Stepwise mutation of a nanobody against a YlxR domain-containing protein

The target was a YlxR domain-containing protein from Gordonia.

Target sequence: MVQRSAPRSPTGGTPVRMCIGCRQRAEADELVRVVAQLRGDTPTVVVDPAKTMPGRGAWLHVRAECISTATRRRAFATALRTPGLTVDPDDLTEQLGAITHQRKAPRSRNR

Starting nanobody, numbered sequentially along the chain: QVQLVESGGGLVQAGGSLRLSCAASGRTFSILLMGWYRQAPGKQRELVAAILSRGSTNYGDFVKGRFTISRGNAKNTVYLQMNSLSVEDTAVYYCAALNDLLNWGDRLARGDADYWGQGTQVTVSS

Predicted structure:
Amino acid sequence: MVQRSAPRSPTGGTPVRMCIGCRQRAEADELVRVVAQLRGDTPTVVVDPAKTMPGRGAWLHVRAECISTATRRRAFATALRTPGLTVDPDDLTEQLGAITHQRKAPRSRNR
Amino acid sequence: QVQLVESGGGLVQAGGSLRLSCAASGRTFSILLMGWYRQAPGKQRELVAAILSRGSTNYGDFVKGRFTISRGNAKNTVYLQMNSLSVEDTAVYYCAALNDLLNWGDRLARGDADYWGQGTQVTVSS
């Protein structure tokens, strides 16, 4: 399994990723990583808040607009190379609610 | 931006029912999490009910099965059916929506939403 490195931000801080919803670049600690996993025989999208799960990942702002846009455009299936993958936005929203102890990334910039 | 407009408030006798409506308008986008809060004079605003776009619901403890939140067919409208009303339900009821979903469970509990309506008065008389 191979995970590609993204380019660093111009300030030399966290990696920069593209949100699959809005297609805007952002630092990875502003985004949530998602991966595809099988739940039984059904591929599903799983939120990876620690950014440690193996496999191909996709990146997404934690915003209803980005979730909805990515779902409508079927961006999860394309980004995760999982044909036929469908995504229930409520399932993702509920997974995001379960991350009640997640701290925001540090806001300091490297100088 | 998004505007939320409540309707359906008013005066009702204890034991009666009311149905509140909230319609989202303005810039078009999906709103995945909408809900209702209430605030009585001298009290803090508290969650009444919230609903996700496909129907999963969350209720404040005081509701105890008396209220039901639902979405309209277009999913830009939510309703609050309030049954078995008592004088303790007298409050201004606010429609709310969350767009930023980080920690939304904690945000919901704190009454921390991204968009708010103007509120509609519900008055329950004995």
């Amino acid at each position: 399994m191979v995970q590609r490195s993204a380019p660093r931000s111009p300030t030399g801080g966290t990696p920069v990723r593209m949100c699959i919803g809005c297609r805007q670049r952002a630092e990875a600690d502003e985004l949530v990583r998602v991966v595809a996993q099988l739940r039984g025989d059904t591929p599903t999208v799983v939120v990876d808040p620690a950014k440690t799960m193996p496999g191909r990942g996709a990146w997404l702002h934690v915003r209803a607009e980005c979730i909805s846009t990515a779902t409508r455009r079927r961006a999860f299936a394309t980004a995760l190379r999982t044909p036929g993958l469908t995504v229930d936005p409520d399932d993702l929203t509920e997974q995001l609610g379960a991350i009640t102890h997640q701290r925001k990334a540090p806001r300091s910039r490297n100088r | 931006q998004v505007q939320l407009v409540e309707s359906g408030g008013g005066l009702v006798q204890a034991g009666g029912s009311l149905r509140l409506s909230c319609a989202a308008s303005g810039r078009t986008f999906s709103i995945l999490l909408m809900g209702w809060y209430r605030q009585a004079p001298g009290k803090q605003r508290e969650l009444v009910a919230a609903i996700l776009s496909r129907g999963s619901t969350n209720y404040g403890d005081f509701v105890k099965g008396r209220f039901t939140i639902s979405r309209g067919n277009a999913k830009n409208t939510v309703y609050l059916q309030m049954n078995s009303l008592s004088v303790e339900d007298t409050a201004v009821y606010y429609c709310a929506a969350l767009n930023d979903l980080l920690n939304w469970g904690d945000r919901l509990a704190r009454g921390d939403a991204d968009y708010w309506g103007q509120g509609t008065q519900v008055t329950v008389s004995s």

All structures and outcomes described here were computational predictions, and none was tested experimentally.

Step 1 introduced p.Phe29Tyr in CDR1 and p.Asn58Thr in CDR2 of the binder. Neither original residue had a steady contact with the target. Binding was expected to decrease sharply relative to the starting design, which remained the current lead. The variant could not be placed confidently on the target, and direct contacts did not explain the loss.

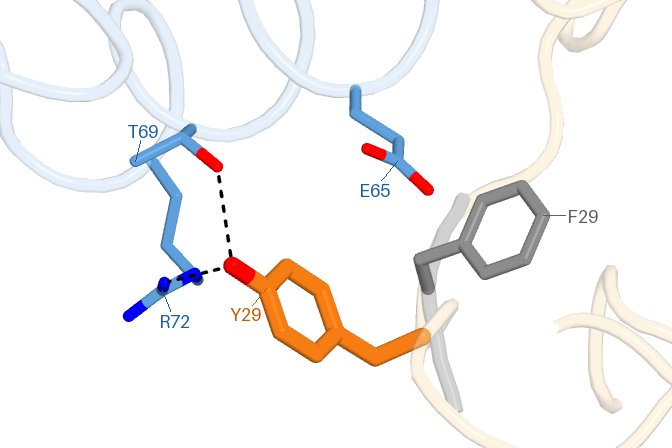
Binder mutation p.Phe29Tyr, with the old side chain gray, the new one orange, and target Glu65, Thr69 and Arg72 blue. These views use one predicted model apiece and draw its polar contacts as dashes; the text follows the consensus of the predictions, so the two can differ.

Step 2 paired p.Asn58Thr with p.Trp104Leu in CDR3. Binder Trp104 had hydrogen-bonded to the backbone of target Thr93 and lain against Thr93, Leu96 and Gly97. Predicted binding dropped steeply, and no reliable binding geometry emerged. Leucine lacks the indole's hydrogen-bond donor, but p.Asn58Thr was common to both steps so far and could also have been responsible.

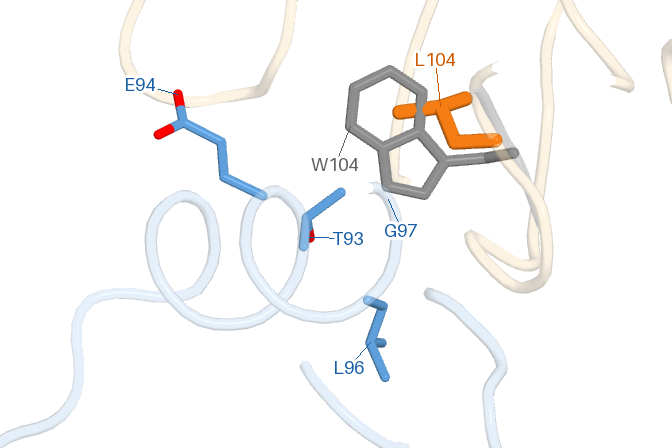
Mutation p.Trp104Leu, overlaid on the earlier pose, with target Thr93, Leu96 and Gly97.

Step 3 combined p.Ser53Pro and p.Arg54Leu in CDR2. Both original residues had hydrogen-bonded to target Asp90, and the arginine had also formed a salt bridge with target Asp88. The variant was predicted to bind worse and was discarded. Its placement was uncertain; removing two polar side chains beside an acidic patch may have been costly in this background.

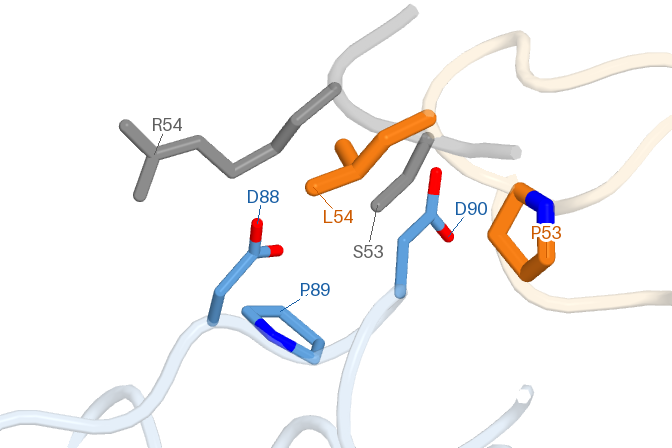
Mutations p.Ser53Pro and p.Arg54Leu with target Asp88, Pro89 and Asp90.

Step 4 tested p.Leu52Gly and p.Asn99Thr. Binder Leu52 had rested against target Asp90, Thr93 and Glu94, while binder Asn99 had hydrogen-bonded to the target backbone at Ala64 and Glu65. For predicted binding, the pair was strongly detrimental. No dependable complex was obtained. Glycine probably removed useful packing, and the branched threonine may have disturbed CDR3, but the effects were not separable.

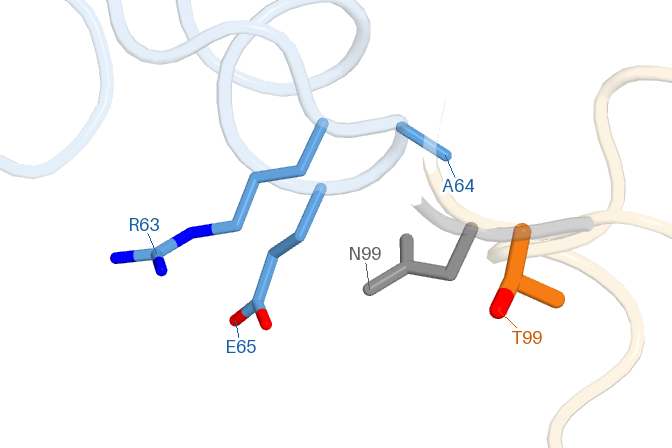
Mutation p.Asn99Thr with target Arg63, Ala64 and Glu65.

Step 5 applied p.Leu52Gly and p.Asn99Thr at the same two contact sites, together with p.Phe29Ser at a position without steady target contact. Binding was predicted to weaken greatly. The binder's position was again unresolved, so a small polar residue at 29 apparently did not compensate for the other mutations.

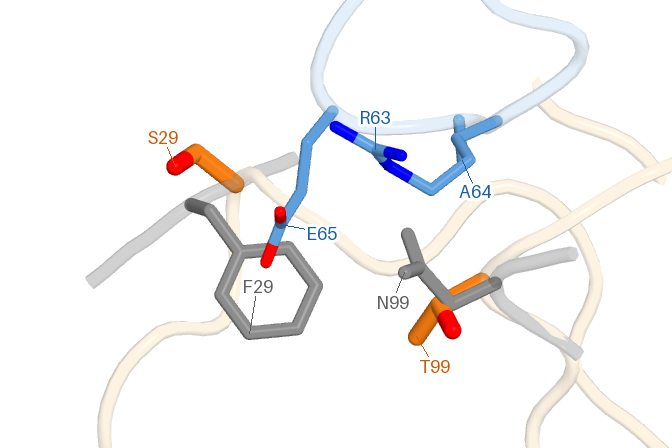
Mutations p.Asn99Thr and p.Phe29Ser, overlaid on the earlier pose, with target Arg63, Ala64 and Glu65.

Step 6 introduced p.Leu32Phe and p.Asn99Ser. Binder Leu32 had packed against target Ala64, Ile67 and Pro89, beside the backbone held by binder Asn99. Binding was expected to decrease relative to the current lead. No trustworthy pose resulted. Phenylalanine may have been too bulky for that small nonpolar patch, although its effect was not isolated.

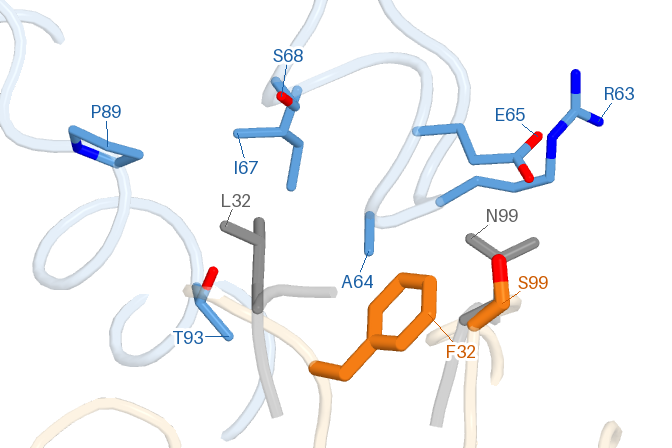
Mutations p.Leu32Phe and p.Asn99Ser with target Ala64, Glu65, Ile67 and Pro89.

Step 7 made p.Ser53Gln and p.Arg54Asn, replacing the binder pair that had engaged target Asp88 and Asp90. Computed binding fell sharply, and the new contacts could not be assigned. Both replacements can form hydrogen bonds, which suggested that polarity alone was insufficient in this part of CDR2.

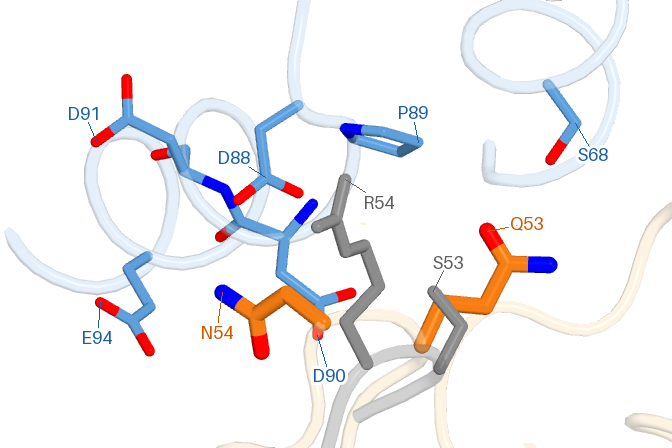
Mutations p.Ser53Gln and p.Arg54Asn, overlaid on the earlier pose, with target Asp88, Pro89 and Asp90.

Step 8 combined p.Ser56His, p.Leu101Val and p.Trp104Ser. Binder Ser56 had hydrogen-bonded to target Glu94, and binder Trp104 had covered the target helix around Thr93. Binder Leu101 had shared a backbone hydrogen bond with target Val62 and touched Val62, Arg63, Ala64 and Thr93. The variant was rejected, with far worse predicted binding. It had no well-defined pose, plausibly because three contact points were disturbed together.

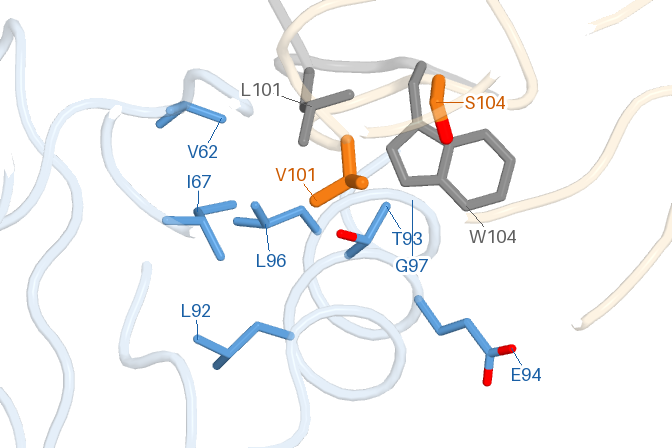
Mutations p.Leu101Val and p.Trp104Ser, overlaid on the earlier pose, with target Val62, Thr93 and Leu96.

Step 9 paired p.Ser53Pro with p.Leu102Arg. Binder Ser53 had hydrogen-bonded to target Asp90, and binder Leu102 had lain against target Val62 and Lys104. The pair was beneficial for predicted binding, and this variant became the current lead.

The binder shifted, leaving its Pro53 only grazing target Asp90 and its Arg102 against target Val62. The backbone of binder Gly55 gained a hydrogen bond to target Asp90. Binder Ile31 now met target Glu65 and Ser68, while binder Leu32 left its nonpolar patch. The gain may have come from this rearrangement, but neither mutation could be credited alone.

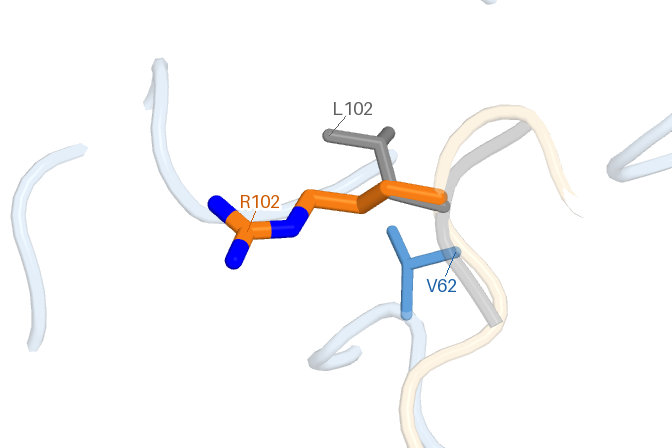
Mutation p.Leu102Arg with target Val62, the old binder overlaid on the new pose.

Step 10 added p.Asn99Ala, p.Leu101Ser and p.Ala109Tyr to the new lead. Binder Asn99 had hydrogen-bonded to target Ala64 and Glu65, binder Leu101 had covered target Val62 through Ala64, and binder Ala109 had no steady partner. Binding was predicted to weaken greatly. No reliable placement was found, possibly because the shorter side chains at 99 and 101 gave CDR3 too little support.

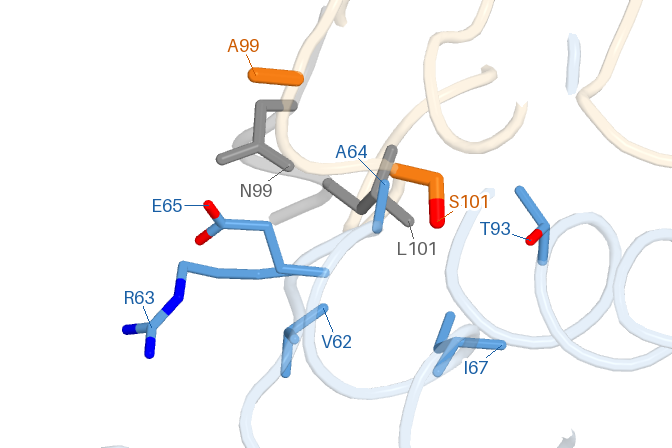
Mutations p.Leu101Ser and p.Asn99Ala, overlaid on the earlier pose, with target Val62 through Glu65.

Step 11 introduced p.Leu33Asp, p.Pro53His and p.Leu101Ile. Binder Leu33 and Pro53 had only brushed target Thr93 and Asp90, respectively, whereas binder Leu101 had held target Val62 through Ala64. Binding was expected to decrease sharply relative to the current lead. The geometry was uncertain. Aspartate may have been repelled by the acidic target surface, and isoleucine's branching near the backbone may have fitted poorly.

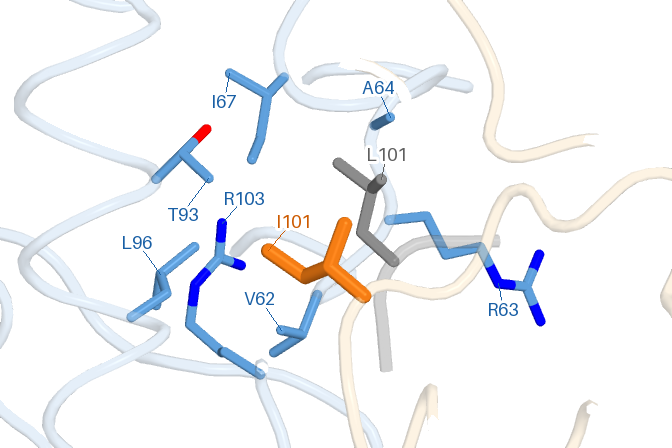
Mutation p.Leu101Ile with target Val62, Arg63, Ala64 and Ile67.

Step 12 tested p.Asn99Arg, p.Arg102Ser and p.Trp104Phe. In that order, the original residues had contacted target Ala64 and Glu65, target Val62, and the target helix around Thr93. Modelled binding dropped steeply, and no clear pose remained. A long arginine may have crowded the close backbone approach at binder position 99, although the other mutations could have contributed.

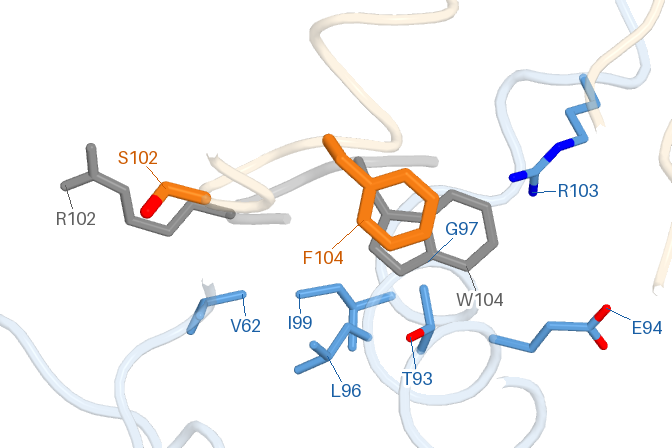
Mutations p.Trp104Phe and p.Arg102Ser with target Val62, Thr93, Leu96 and Gly97.

Step 13 combined p.Leu101Ala, the reversion p.Arg102Leu and p.Gly105Asp. Binder Leu101 and Arg102 had both rested on target Val62, while binder Gly105 had no steady contact. The variant was predicted to bind far worse and was set aside. Its contacts were unresolved; loss of the leucine's nonpolar bulk at 101 was one plausible cause.

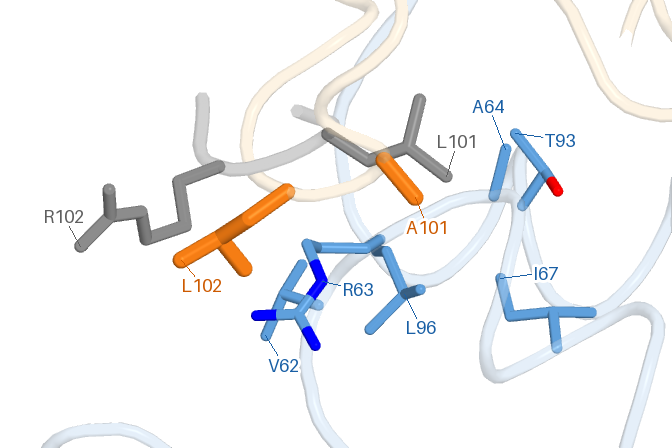
Mutations p.Leu101Ala and p.Arg102Leu, overlaid on the earlier pose, with target Val62, Arg63 and Ala64.

Step 14 made p.Leu52Ile, p.Asn58Pro and p.Leu101Tyr. Binder Leu52 had touched target Asp90, Thr93 and Glu94, binder Leu101 had covered target Val62 through Ala64, and binder Asn58 had no steady partner. The combination was detrimental to predicted binding.

In a shifted pose, binder Tyr101 kept the backbone bond to target Val62 and met Ala64, Ile67 and Thr93. Binder Arg27 formed a salt bridge with target Glu65, and binder Pro53 reached target Thr93 and Glu94. However, binder Ile52 and Pro58 made no steady contact, and the packing of binder Ile31 and the hydrogen bond from binder Gly55 disappeared. These losses apparently outweighed the gains.

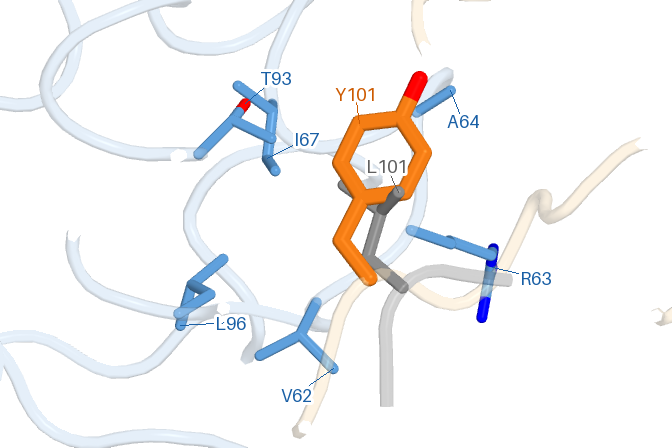
Mutation p.Leu101Tyr with target Val62, Ala64, Ile67 and Thr93.

Step 15 applied p.Arg54Tyr, p.Tyr59Phe and p.Asp106Ser. Binder Arg54 had lain against target Pro89 and Asp90, bonding to the latter through its own backbone. Binder Tyr59 had no steady contact, and binder Asp106 had grazed target Thr100. Binding was predicted to weaken. The pose moved, but binder Tyr54 kept the arginine's contacts, while Phe59 and Ser106 had no steady partners. The contacts offered little explanation for the decline.

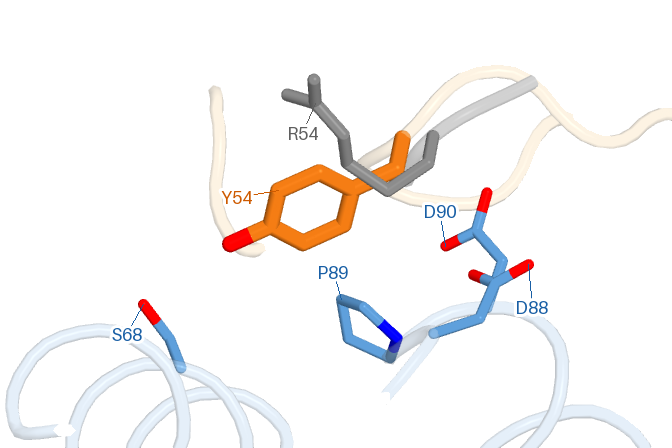
Mutation p.Arg54Tyr with target Asp88, Pro89 and Asp90.

Step 16 introduced p.Asn58Leu, p.Tyr59Thr and p.Leu101Arg. Of the original binder residues, only Leu101 had made steady contact, with target Val62 through Ala64. Binding was expected to decrease greatly relative to the current lead. The complex could not be modelled with confidence. A charged side chain may have been ill suited to the largely nonpolar site, and the CDR2 mutations may have acted indirectly.

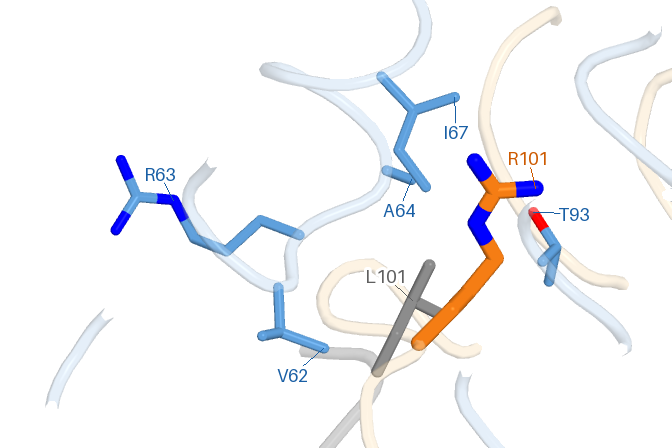
Mutation p.Leu101Arg, overlaid on the earlier pose, with target Val62, Arg63, Ala64 and Ile67.

Step 17 combined p.Arg54Leu, p.Asn99Ser and p.Trp104Leu. Binder Arg54 had contacted target Pro89 and Asp90, binder Asn99 had bonded to target Ala64 and Glu65, and binder Trp104 had covered target Thr93, Leu96 and Gly97. Predicted binding rose, and the variant became the current lead.

The pose shifted, with binder Leu54 preserving the arginine's packing and backbone bond. Binder Ser99 kept only the backbone bond to target Ala64, and binder Leu104 touched only target Gly97. Target Ala64 now met binder Ile31 in place of Leu101. The sparser contacts did not readily explain the gain. Each mutation had appeared in a losing variant (steps 2, 3 and 6), suggesting that their effects depended on the accompanying residues.

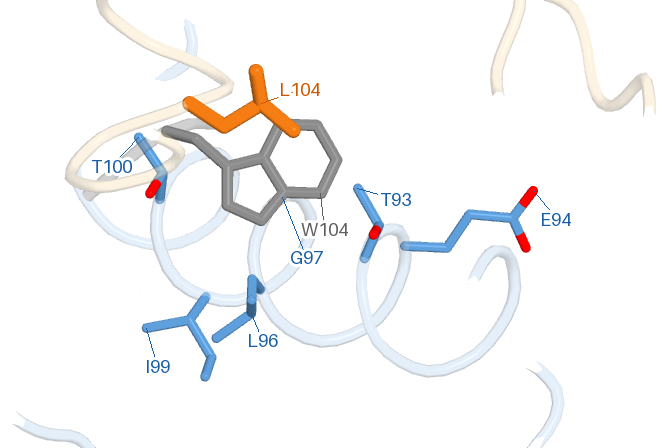
Mutation p.Trp104Leu with target Thr93, Leu96 and Gly97.

Step 18 tested p.Asn103Ser and p.Gly105Leu. Binder Asn103 had no steady contact, and binder Gly105 had lightly touched target Gly97. The variant was predicted to bind worse and was not kept. Binder Ser103 hydrogen-bonded to the backbone of target His101, and binder Leu105 met target Ala98. As the pose moved, target Ala64 passed from binder Ile31 back to binder Leu101, so the new contacts may have come at the expense of the overall fit.

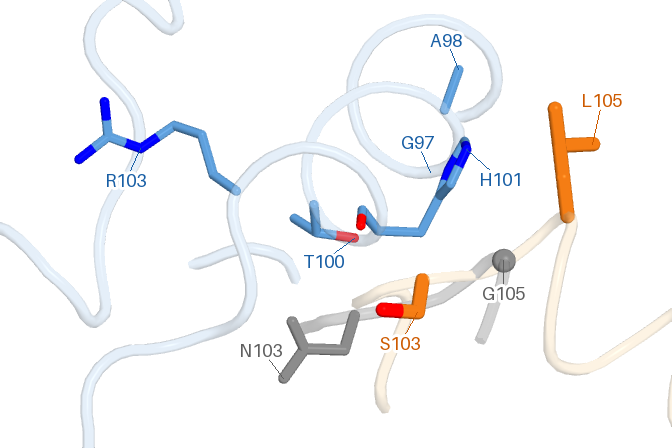
Mutations p.Asn103Ser and p.Gly105Leu with target Gly97, Ala98 and His101.

The best design overall came from step 17 and carried p.Ser53Pro, p.Arg54Leu, p.Asn99Ser, p.Leu102Arg and p.Trp104Leu. It was predicted to bind far better than the starting nanobody, with moderate confidence in the modelled interface.

Final sequence: QVQLVESGGGLVQAGGSLRLSCAASGRTFSILLMGWYRQAPGKQRELVAAILPLGSTNYGDFVKGRFTISRGNAKNTVYLQMNSLSVEDTAVYYCAALSDLRNLGDRLARGDADYWGQGTQVTVSS

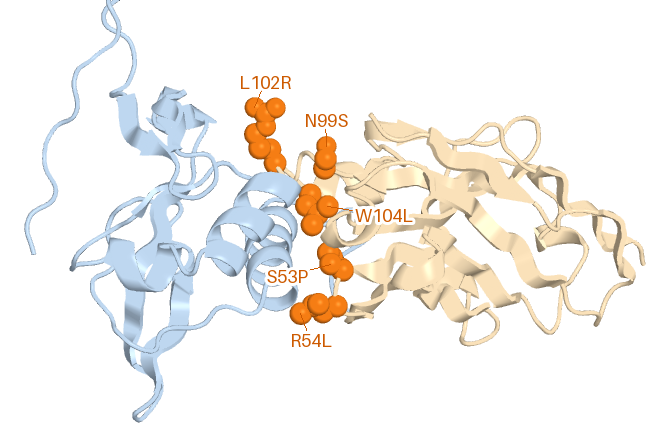
The whole final complex, with the target pale blue, the binder pale orange and side chains differing from the start as orange spheres.

The predictions favored a binder that held two parts of the target through backbone hydrogen bonds supported by medium-sized aliphatic side chains. In CDR2, the backbones of Leu54, Gly55 and Ser56 converged on target Asp90, and the small polar Ser56 also bonded to target Glu94. Binder Leu52 and Leu54 supplied packing around target Pro89, Asp90 and Thr93. Proline was accommodated at binder position 53, and a salt bridge to target Asp88 was dispensable.

In CDR3, the favored arrangement paired the backbones of Ser99 and Leu101 with target Ala64 and Val62, respectively. Binder Ile31 packed alongside on target Ala64, Glu65 and Ser68, binder Arg102 lay against target Val62, and leucine sufficed at binder position 104, opposite target Gly97.

The predictions disfavored every variant that replaced binder Leu52, Asn58 or Leu101, as well as those with threonine, alanine or arginine at 99 or with aspartate or leucine in place of Gly105. Because all mutations were made in groups, these preferences were inferences about combinations, and added contacts alone did not ensure better predicted binding.